Client: A histidine on one of the target's strands sits amid the site, with both binder helices reaching it. The target is a diguanylate cyclase from Pseudomonadales, and the binder is a 63-residue minibinder.

Target sequence: MLKGKLAARLCYIDIDSFKPFNDIYGYGKGDEILLGLAQILKSICDPDCDFVGHIGGDDFMLVLRSDDWHERLDKLNVQFQQLCRRLYRSEHLTANGFEAPDRDGNWRTHPLLNLSIGVLDLTSEEAPGVTAELLAEYASNNKHLAKKRQGFSVEISPLQGADSHRGHGIRVSHPHLV

Starting binder: MELIDKIFNELQLKLYKEAVKKYKETEDEEKKKKYKTNIVLFEAFFSNSDDEQKKEYKKVKKQ

In silico complex, binder last:
């Protein structure tokens, strides 16, 4: 392996619209989403080289090392959508969304649940610098990871959809300096 | 096991212990249910742990 070859893809999994979903469907249905997502994440990982974990709440992380990682993330999305479709009320499926209060109390239409996946490529040189503190910060407050760009650089990029020619709809900023 | 995976497993065990402790301490039913869900989620991933970590998980679970 030459210098700069990828050692791992560190993935943060975010559920879009999860708070409004919980507000309307209740935390019981929200828990069904979380438990189902955990099982889907386990199922899409290559048991020989990939890793999946939970850090609390709705925070999940993957360490993807397999060459077919994009197909695995595509499968994750398909299976997650199938899980959610079993739980939606029919009127929300028909409308492709649901109304819920925002944090100011104003009713608005929210989209159905989706996954946003931030992917950080770690080179063989960078992987030893990952610490438990960095993982905890990445998982618990990914907005603050941008503020820690002096020296060791960690950056979060959302999953944008299918782009089979350039990382399959995933964009990761350069890990060297922010 | 790779270094990143080992670090992740150690973090999960620490957070699992905290979740079990808070579950037993809290009287708020909403918080108690949330901690229970976290406990179940942590337990779903214990298969990634080595034998020593699995012993520690079982010990904490029995408390």
């Amino acid at each position: 392996m030459l210098k700069g070859k990828l050692a791992a893809r560190l993935c943060y999994i975010d559920i879009d619209s999860f708070k409004p979903f919980n507000d309307i469907y209740g935390y019981g249905k929200g828990d069904e989403i979380l438990l189902g997502l955990a099982q889907i994440l386990k199922s899409i990982c290559d048991p020989d080289c990939d890793f999946v974990g939970h850090i609390g709440g709705d925070d999940f992380m993957l360490v993807l090392r397999s060459d077919d990682w994009h197909e695995r993330l595509d499968k994750l999305n398909v299976q997650f959508q199938q899980l959610c479709r079993r739980l939606y009320r029919s009127e929300h499926l028909t409308a492709n969304g649901f109304e819920a209060p925002d944090r100011d109390g104003n009713w608005r239409t929210h989209p159905l649940l989706n996954l946003s996946i931030g992917v950080l490529d770690l080179t063989s040189e960078e992987a030893p610098g990952v610490t438990a503190e960095l993982l905890a910060e990445y998982a618990s407050n990914n907005k603050h990871l941008a503020k820690k760009r002096q020296g060791f650089s960690v950056e979060i990029s959302p999953l944008q959809g299918a782009d089979s020619h350039r990382g399959h709809g995933i964009r990761v900023s350069h890990p060297h300096l922010v | 096991m790779e270094l990143i995976d080992k670090i992740f497993n150690e973090l999960q065990l620490k957070l699992y212990k905290e979740a079990v402790k808070k579950y037993k301490e809290t009287e708020d039913e909403e918080k108690k249910k949330k901690y229970k869900t976290n406990i179940v989620l942590f337990e779903a991933f214990f298969s990634n742990s080595d034998d020593e970590q699995k012993k520690e998980y079982k010990k904490v679970k029995k408390q």

How are the two arranged?

Consultant: All structures and binding effects here are computed, not measured. That histidine is the target's His54. The binder's first helix lies across Phe51, Ile55 and Leu135 of the target, and its second runs between His54 and the target helix bearing Asp31, Leu35 and Lys42.

Client: The binder's Leu11 rests against the target's Ile55 and Leu135. Would swapping the starting design for Leu11Glu improve our hit?

Consultant: No, a large predicted setback, with no reliable placement on the target. A carboxylate probably pays dearly for shedding water beside those hydrocarbon side chains.

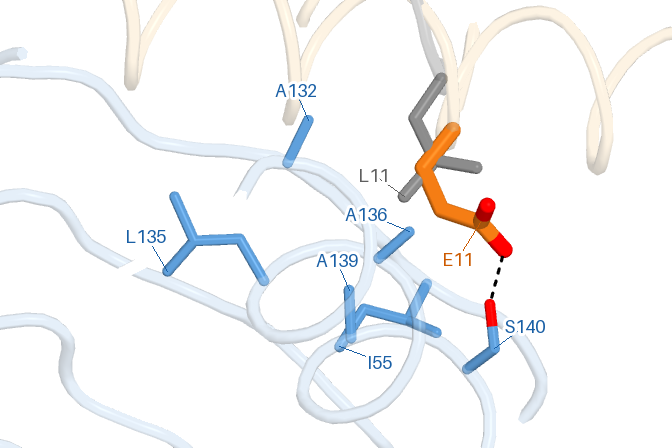
Leu11Glu near the target's Ile55 and Leu135, with the old side chain gray, the new one orange and target residues blue. These views use one predicted model apiece and draw its polar contacts as dashes; the text counts only contacts that most of the models share.

Client: Do Glu2Lys, Phe8Met, Val40Gln and Leu41Met together tighten or loosen the modelled complex? On the target, Glu2 touches Arg65, Phe8 a patch including Phe51, Ile55 and Val63, Val40 Leu35, and Leu41 Leu34, Leu35, His54 and Phe60.

Consultant: They loosen the modelled complex. Lys2 puts positive charge beside Arg65, Met8 covers less of the patch, Gln40 only grazes Leu35 and Met41 loses it. Repulsion and thinner packing could both contribute.

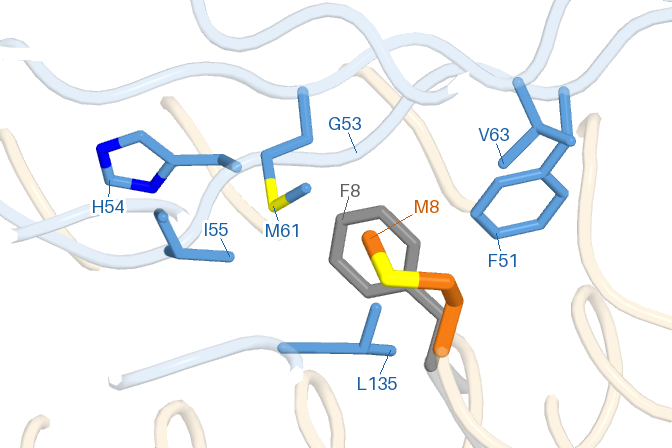
Phe8Met with the target's Phe51, Ile55, Met61, Val63 and Leu135.

Client: The backbone of binder Ala44 hydrogen-bonds to the target's Lys42. Suppose Ala44Asp were introduced. What would happen to binding?

Consultant: Probably little change. Asp44 gains a salt bridge to that lysine and a hydrogen bond to the target's Gln39, but binder Phe8 and Asn48 lose contacts. These may cancel, and exposed salt bridges often add little.

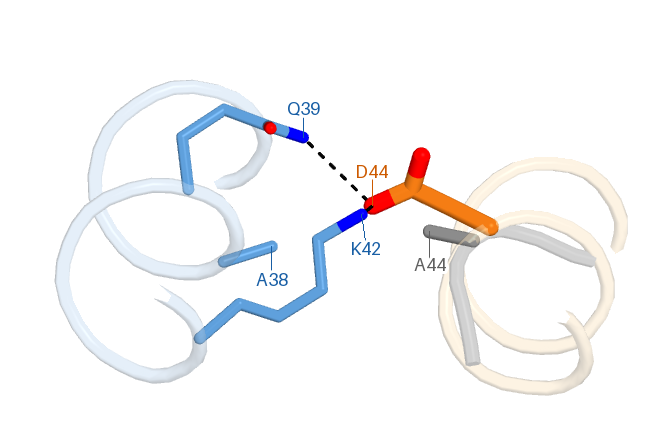
Ala44Asp with the target's Ala38, Gln39 and Lys42.

Client: Binder Gln12 lies against the target's Gly53 and hydrogen-bonds to the His54 backbone. Would Gln12Asn improve our hit?

Consultant: No, a major predicted setback, and the binder finds no dependable position. Asparagine keeps the amide but is one carbon shorter, so it may fall short of the strand.

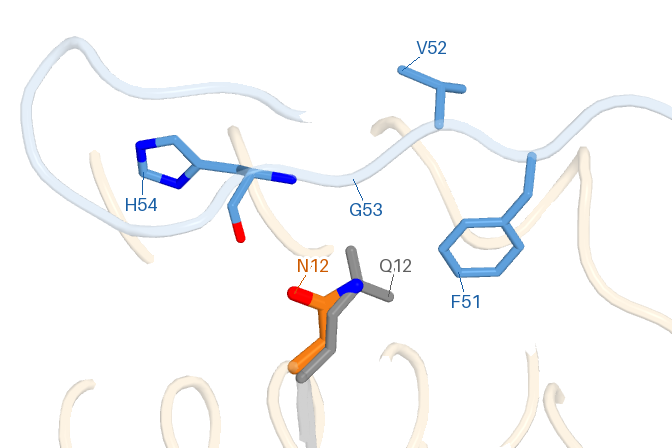
Gln12Asn beside the target strand from Phe51 to His54.

Client: Binder Ile7 contacts the target's Thr131 and Ala132. In the model, does Ile7Gln tighten or loosen the complex?

Consultant: Neither; the modelled binding is about the same. Gln7 keeps Thr131 and hydrogen-bonds to the Ala132 backbone, suggesting that this spot accepts polar as well as nonpolar contact.

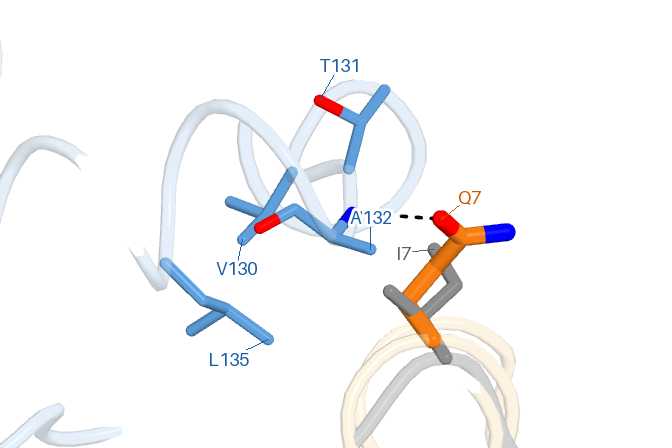
Ile7Gln with the target's Thr131 and Ala132.

Client: Suppose we combine Leu3Tyr, Phe8Ser, Gln12Pro and Phe42Leu. Leu3 brushes the target's Pro128, Phe8 covers its nonpolar patch, Gln12 bonds to its strand, and Phe42 touches His54 and Ile55.

Consultant: Binding would probably weaken drastically; no credible complex emerges. Serine offers little packing, and proline removes the amide and disrupts helices, though the effects cannot be separated.

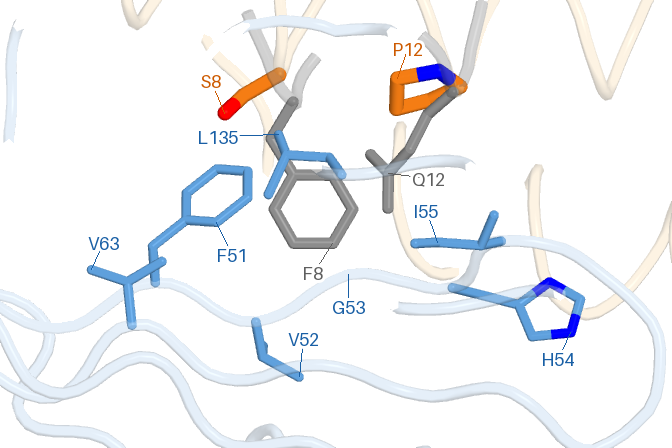
Phe8Ser and Gln12Pro, laid onto the earlier design's pose, near the target's Phe51, Gly53 and His54.

Client: Binder Leu15 leans on the target's Ile55. Would trading the working design for Leu15Ile be an improvement?

Consultant: No, a predicted setback. Ile15 still touches Ile55, so the contacts don't explain it. Branching next to the backbone may suit the helix less well.

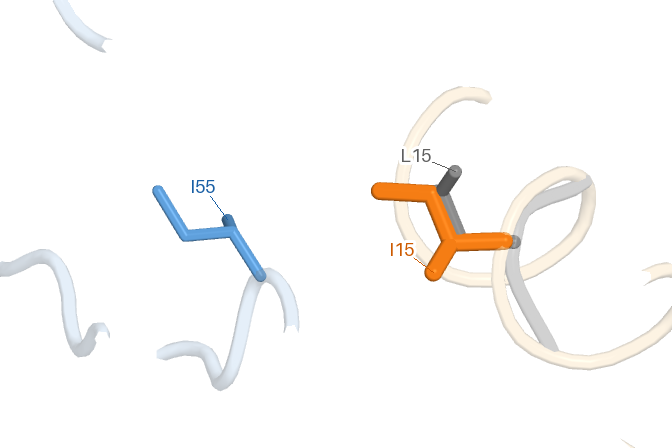
Leu15Ile with the target's Ile55.

Client: Do Asn9Phe, Gln12Thr, Leu41His and Ala44Glu tighten or loosen the model? Asn9 touches the target's Phe51, Gln12 its His54 backbone, Leu41 the patch around Leu34, and Ala44 its Lys42.

Consultant: They greatly loosen the modelled complex, leaving the binder's position uncertain. A shorter residue 12 and a polar ring among leucines are plausible causes, but neither is isolated.

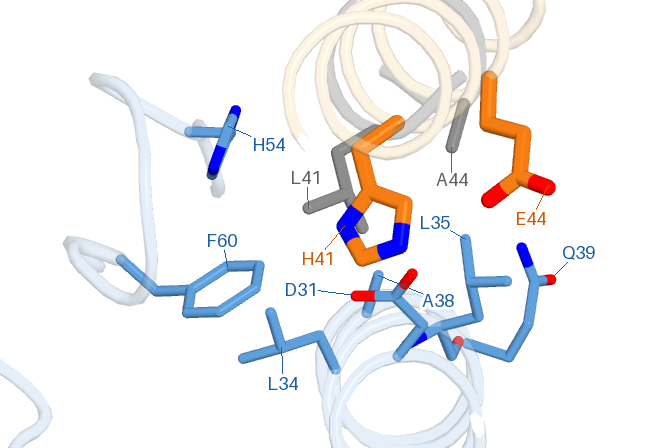
Leu41His and Ala44Glu, laid onto the earlier design's pose, near the target's Leu34, Leu35, Gln39 and Phe60.

Client: Suppose Asn9Phe came alone, replacing that asparagine against the target's Phe51. What then?

Consultant: Binding would likely improve, and this candidate becomes the working design. Phe9 only skims Phe51, while binder Met1 now meets that ring and Ser47 hydrogen-bonds to the target's Lys42. The benefit may be indirect, through how the binder settles.

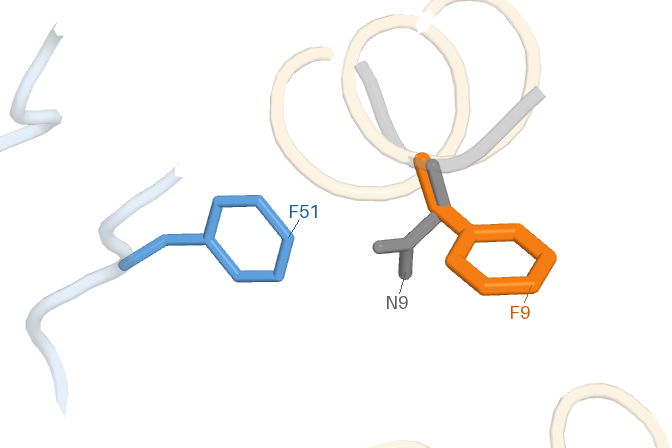
Asn9Phe with the target's Phe51.

Client: Binder Asp5 touches the target's Phe51 and forms a salt bridge with Arg65. Would Asp5Thr improve our hit?

Consultant: No, a large predicted setback. Thr5 keeps Phe51, but the salt bridge goes, as do the new Met1 and Ser47 contacts. The charge pair probably anchors this end of the helix.

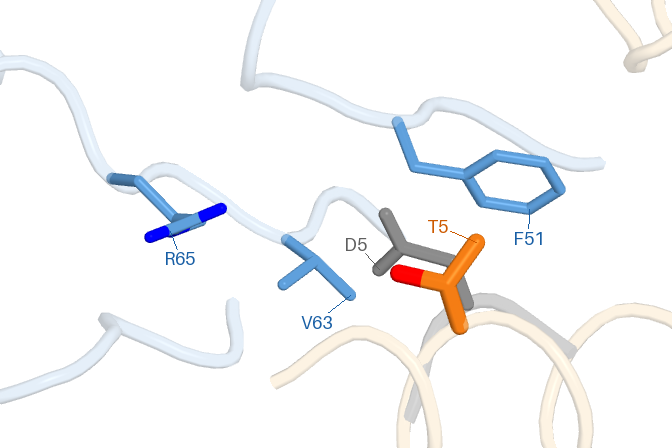
Asp5Thr with the target's Phe51, Val63 and Arg65.

Client: Binder Leu11 now only lightly touches the target's Ile55, Ala132, Leu135 and Ala136. Does Leu11Tyr tighten or loosen the modelled complex?

Consultant: It loosens it in the model, with Tyr11 resting on Ile55 alone. Taken with the glutamate result, this suggests a niche suited to a medium-sized nonpolar side chain.

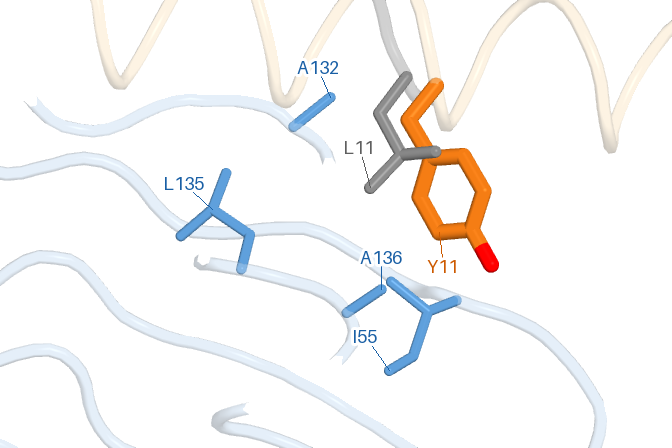
Leu11Tyr with the target's Ile55, Ala132, Leu135 and Ala136.

Client: Suppose we introduce Gln12Tyr, Thr37Lys, Phe42His and Phe45Tyr. Gln12 and Phe42 contact the target's His54, Thr37 hydrogen-bonds to Asp31, and Phe45 nestles among Ala38, Val52, His54 and Phe60.

Consultant: Binding would probably weaken sharply, and no trustworthy arrangement is found. Losing the Gln12 and Thr37 hydrogen bonds while crowding the pocket at 45 could explain it, with each share unknown.

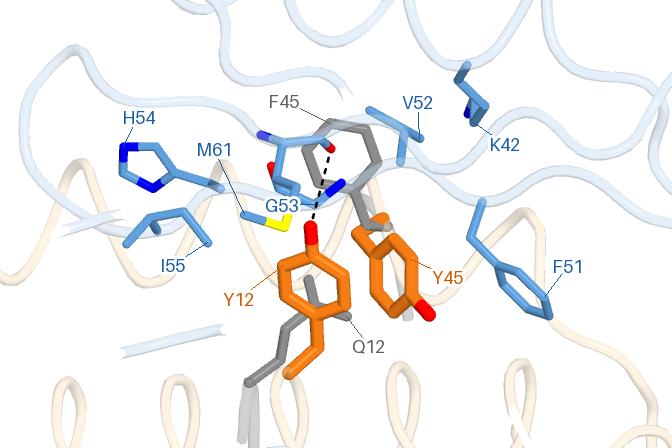
Gln12Tyr and Phe45Tyr near the target's Lys42, Val52, Gly53 and His54.

Client: Would a candidate with Ile4Leu, Ile7Ala, Val40Thr and Phe42Lys improve our hit? On the target, Ile4 touches Val63, Ala127 and Val130, Ile7 Thr131 and Ala132, Val40 Leu35, and Phe42 His54 and Ile55.

Consultant: Yes, a predicted improvement, and all these substitutions enter the working design. Leu4 keeps Val130, Ala7 keeps Thr131, and Thr40 just brushes Leu35. The binder's new Lys42 lies along His54 and hydrogen-bonds to it and to the Ile55 backbone. Those bonds may outweigh the reduced packing, though credit belongs to the group.

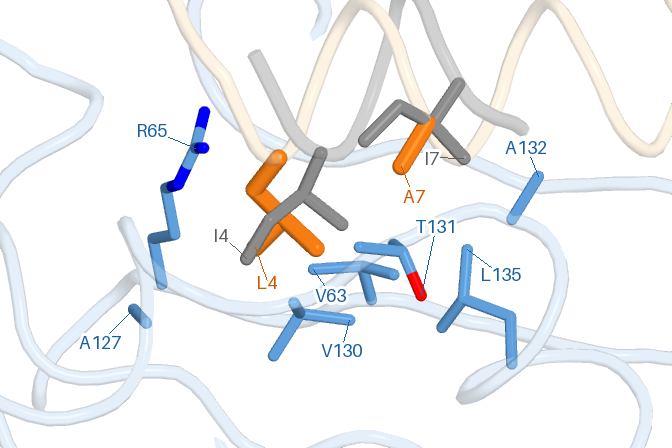
Ile4Leu and Ile7Ala with the target's Val63, Ala127, Val130, Thr131 and Ala132.

Client: Binder Phe45 fills the pocket lined by the target's Ala38, Lys42, Val52, Gly53, His54 and Phe60. Does Phe45Tyr alone tighten or loosen the model?

Consultant: It loosens the modelled complex. Tyr45 hydrogen-bonds to the Ala38 backbone, but both it and binder Ala44 lose the target's Lys42. Accommodating the hydroxyl seems to cost more than its bond returns.

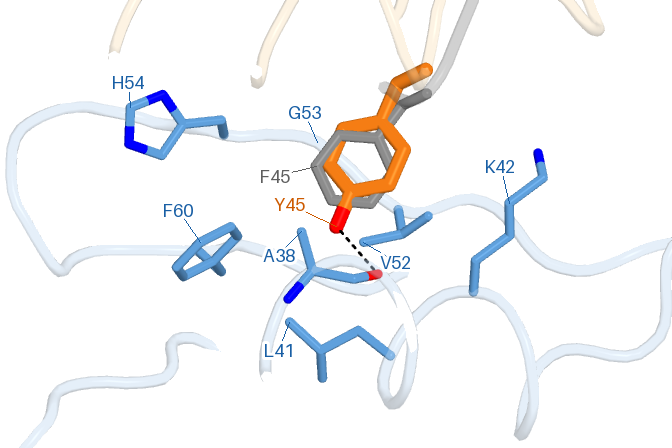
Phe45Tyr with the target's Ala38, Lys42, Val52, His54 and Phe60.

Client: Binder Phe8 spans the target's Phe51, Val52, Gly53, Met61, Val63 and Leu135. Suppose it became Phe8Ile?

Consultant: Probably little change in binding, so Phe8 stays. Ile8 keeps only Phe51 and Val63, and binder Gln12 loses its hold on the strand. New packing by binder Leu4 and Leu41, on the target's Leu122 and Phe60 respectively, may compensate.

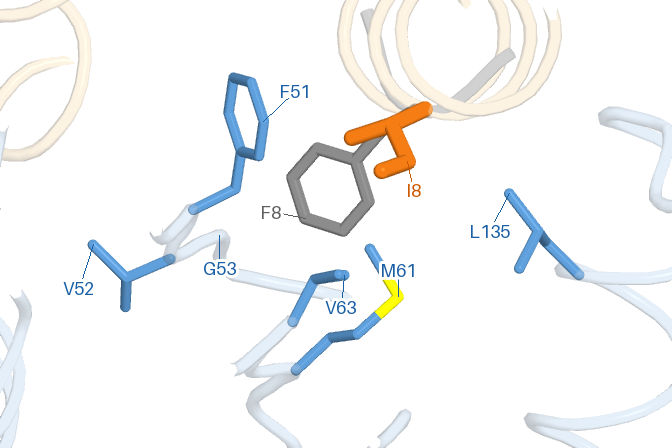
Phe8Ile with the target's Phe51, Met61, Val63 and Leu135.

Client: Would Ala7Val, Glu18Tyr, Leu41Val and Ala44Glu improve our hit? Ala7 touches the target's Thr131, Glu18 has no lasting contact, Leu41 meets Leu34, Leu35 and His54, and Ala44 bonds to its Lys42.

Consultant: No, the prediction is a lateral change, and the working design stands. Val7 adds Val130, Ala132 and Leu135, Val41 adds Phe60, and Glu44 adds Ala38 and Gln39, while Tyr18 stays clear. More contacts need not mean a better fit.

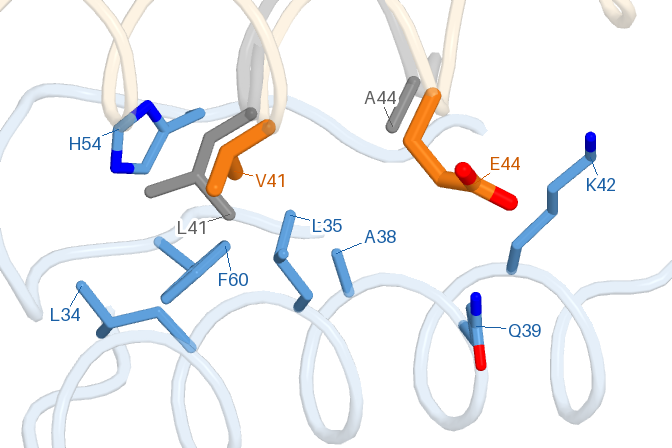
Leu41Val and Ala44Glu with the target's Leu34, Leu35, Ala38, Gln39 and Phe60.

Client: The binder's Lys42 hydrogen-bonds to the target's His54 and Ile55 backbone. Does Lys42Asn tighten or loosen the modelled complex?

Consultant: It loosens it greatly in the model. Asn42 makes neither bond and hardly reaches His54. Since the earlier phenylalanine also lay against His54, reach probably matters here, and polarity alone is not enough.

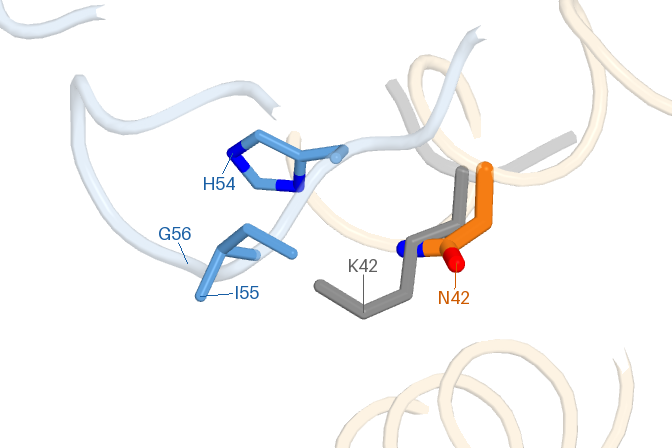
Binder Lys42Asn with the target's His54, Ile55 and Gly56.

Client: Suppose Leu4Ala, Ala7Glu, Glu10Arg and Leu15Phe were introduced. Leu4 touches the target's Val130, Ala7 Thr131 and Leu15 Ile55, while Glu10 grazes Ala132.

Consultant: Binding would probably weaken severely, with no convincing docked structure. Lost packing at 4, charge at 7 or bulk at 15 could each contribute.

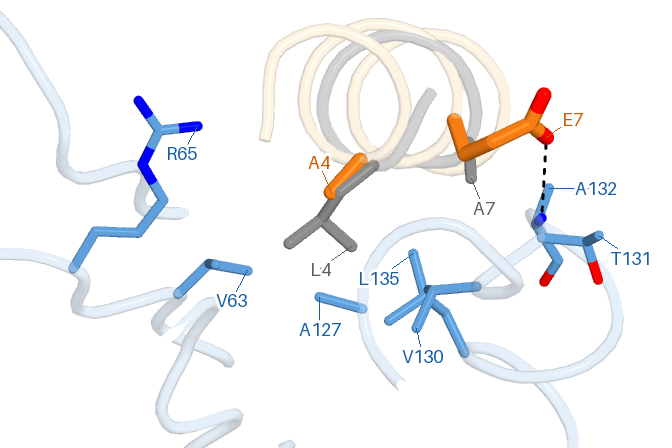
Ala7Glu and Leu4Ala near the target's Val130, Thr131, Ala132 and Leu135.

Client: Which design comes out best overall?

Consultant: The one carrying Ile4Leu, Ile7Ala, Asn9Phe, Val40Thr and Phe42Lys. It is predicted to bind far better than the start, with a confidently modelled interface.

Final binder: MELLDKAFFELQLKLYKEAVKKYKETEDEEKKKKYKTNITLKEAFFSNSDDEQKKEYKKVKKQ

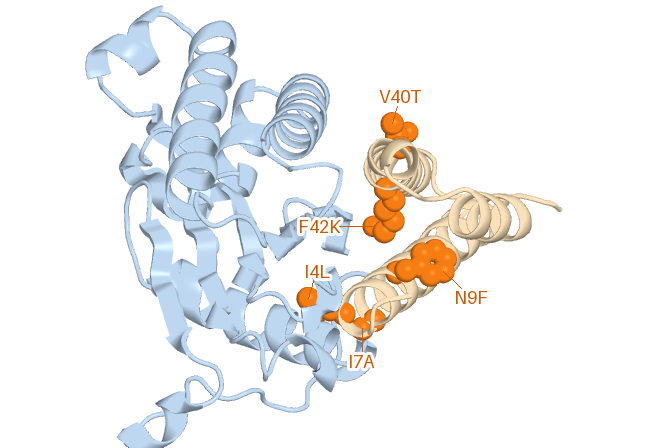
The final complex, with the target pale blue, the binder pale orange and side chains that differ from the start as orange spheres.

Client: What does this target want from a binder?

Consultant: The predictions favor polar side chains with the right charge and reach: Asp5 against the target's Arg65, Gln12 to the His54 backbone, and binder Lys42 to His54 and Ile55. Around them, they favor nonpolar packing, with leucine at 11 and 15 near the target's Leu135 and Ile55, and Phe45 in the pocket by Phe60. Phenylalanine or isoleucine serves at 8, and phenylalanine helps at 9, perhaps indirectly. Binder Thr37 and Leu41 hold the target's Asp31 and Leu34 region, though neither is varied alone. Positions 7 and 44 look more forgiving.

The predictions argue against shortening binder residues 12 or 42, removing the charge at 5, putting an acid or a large ring at 11, using isoleucine at 15, or adding a hydroxyl to the ring at 45.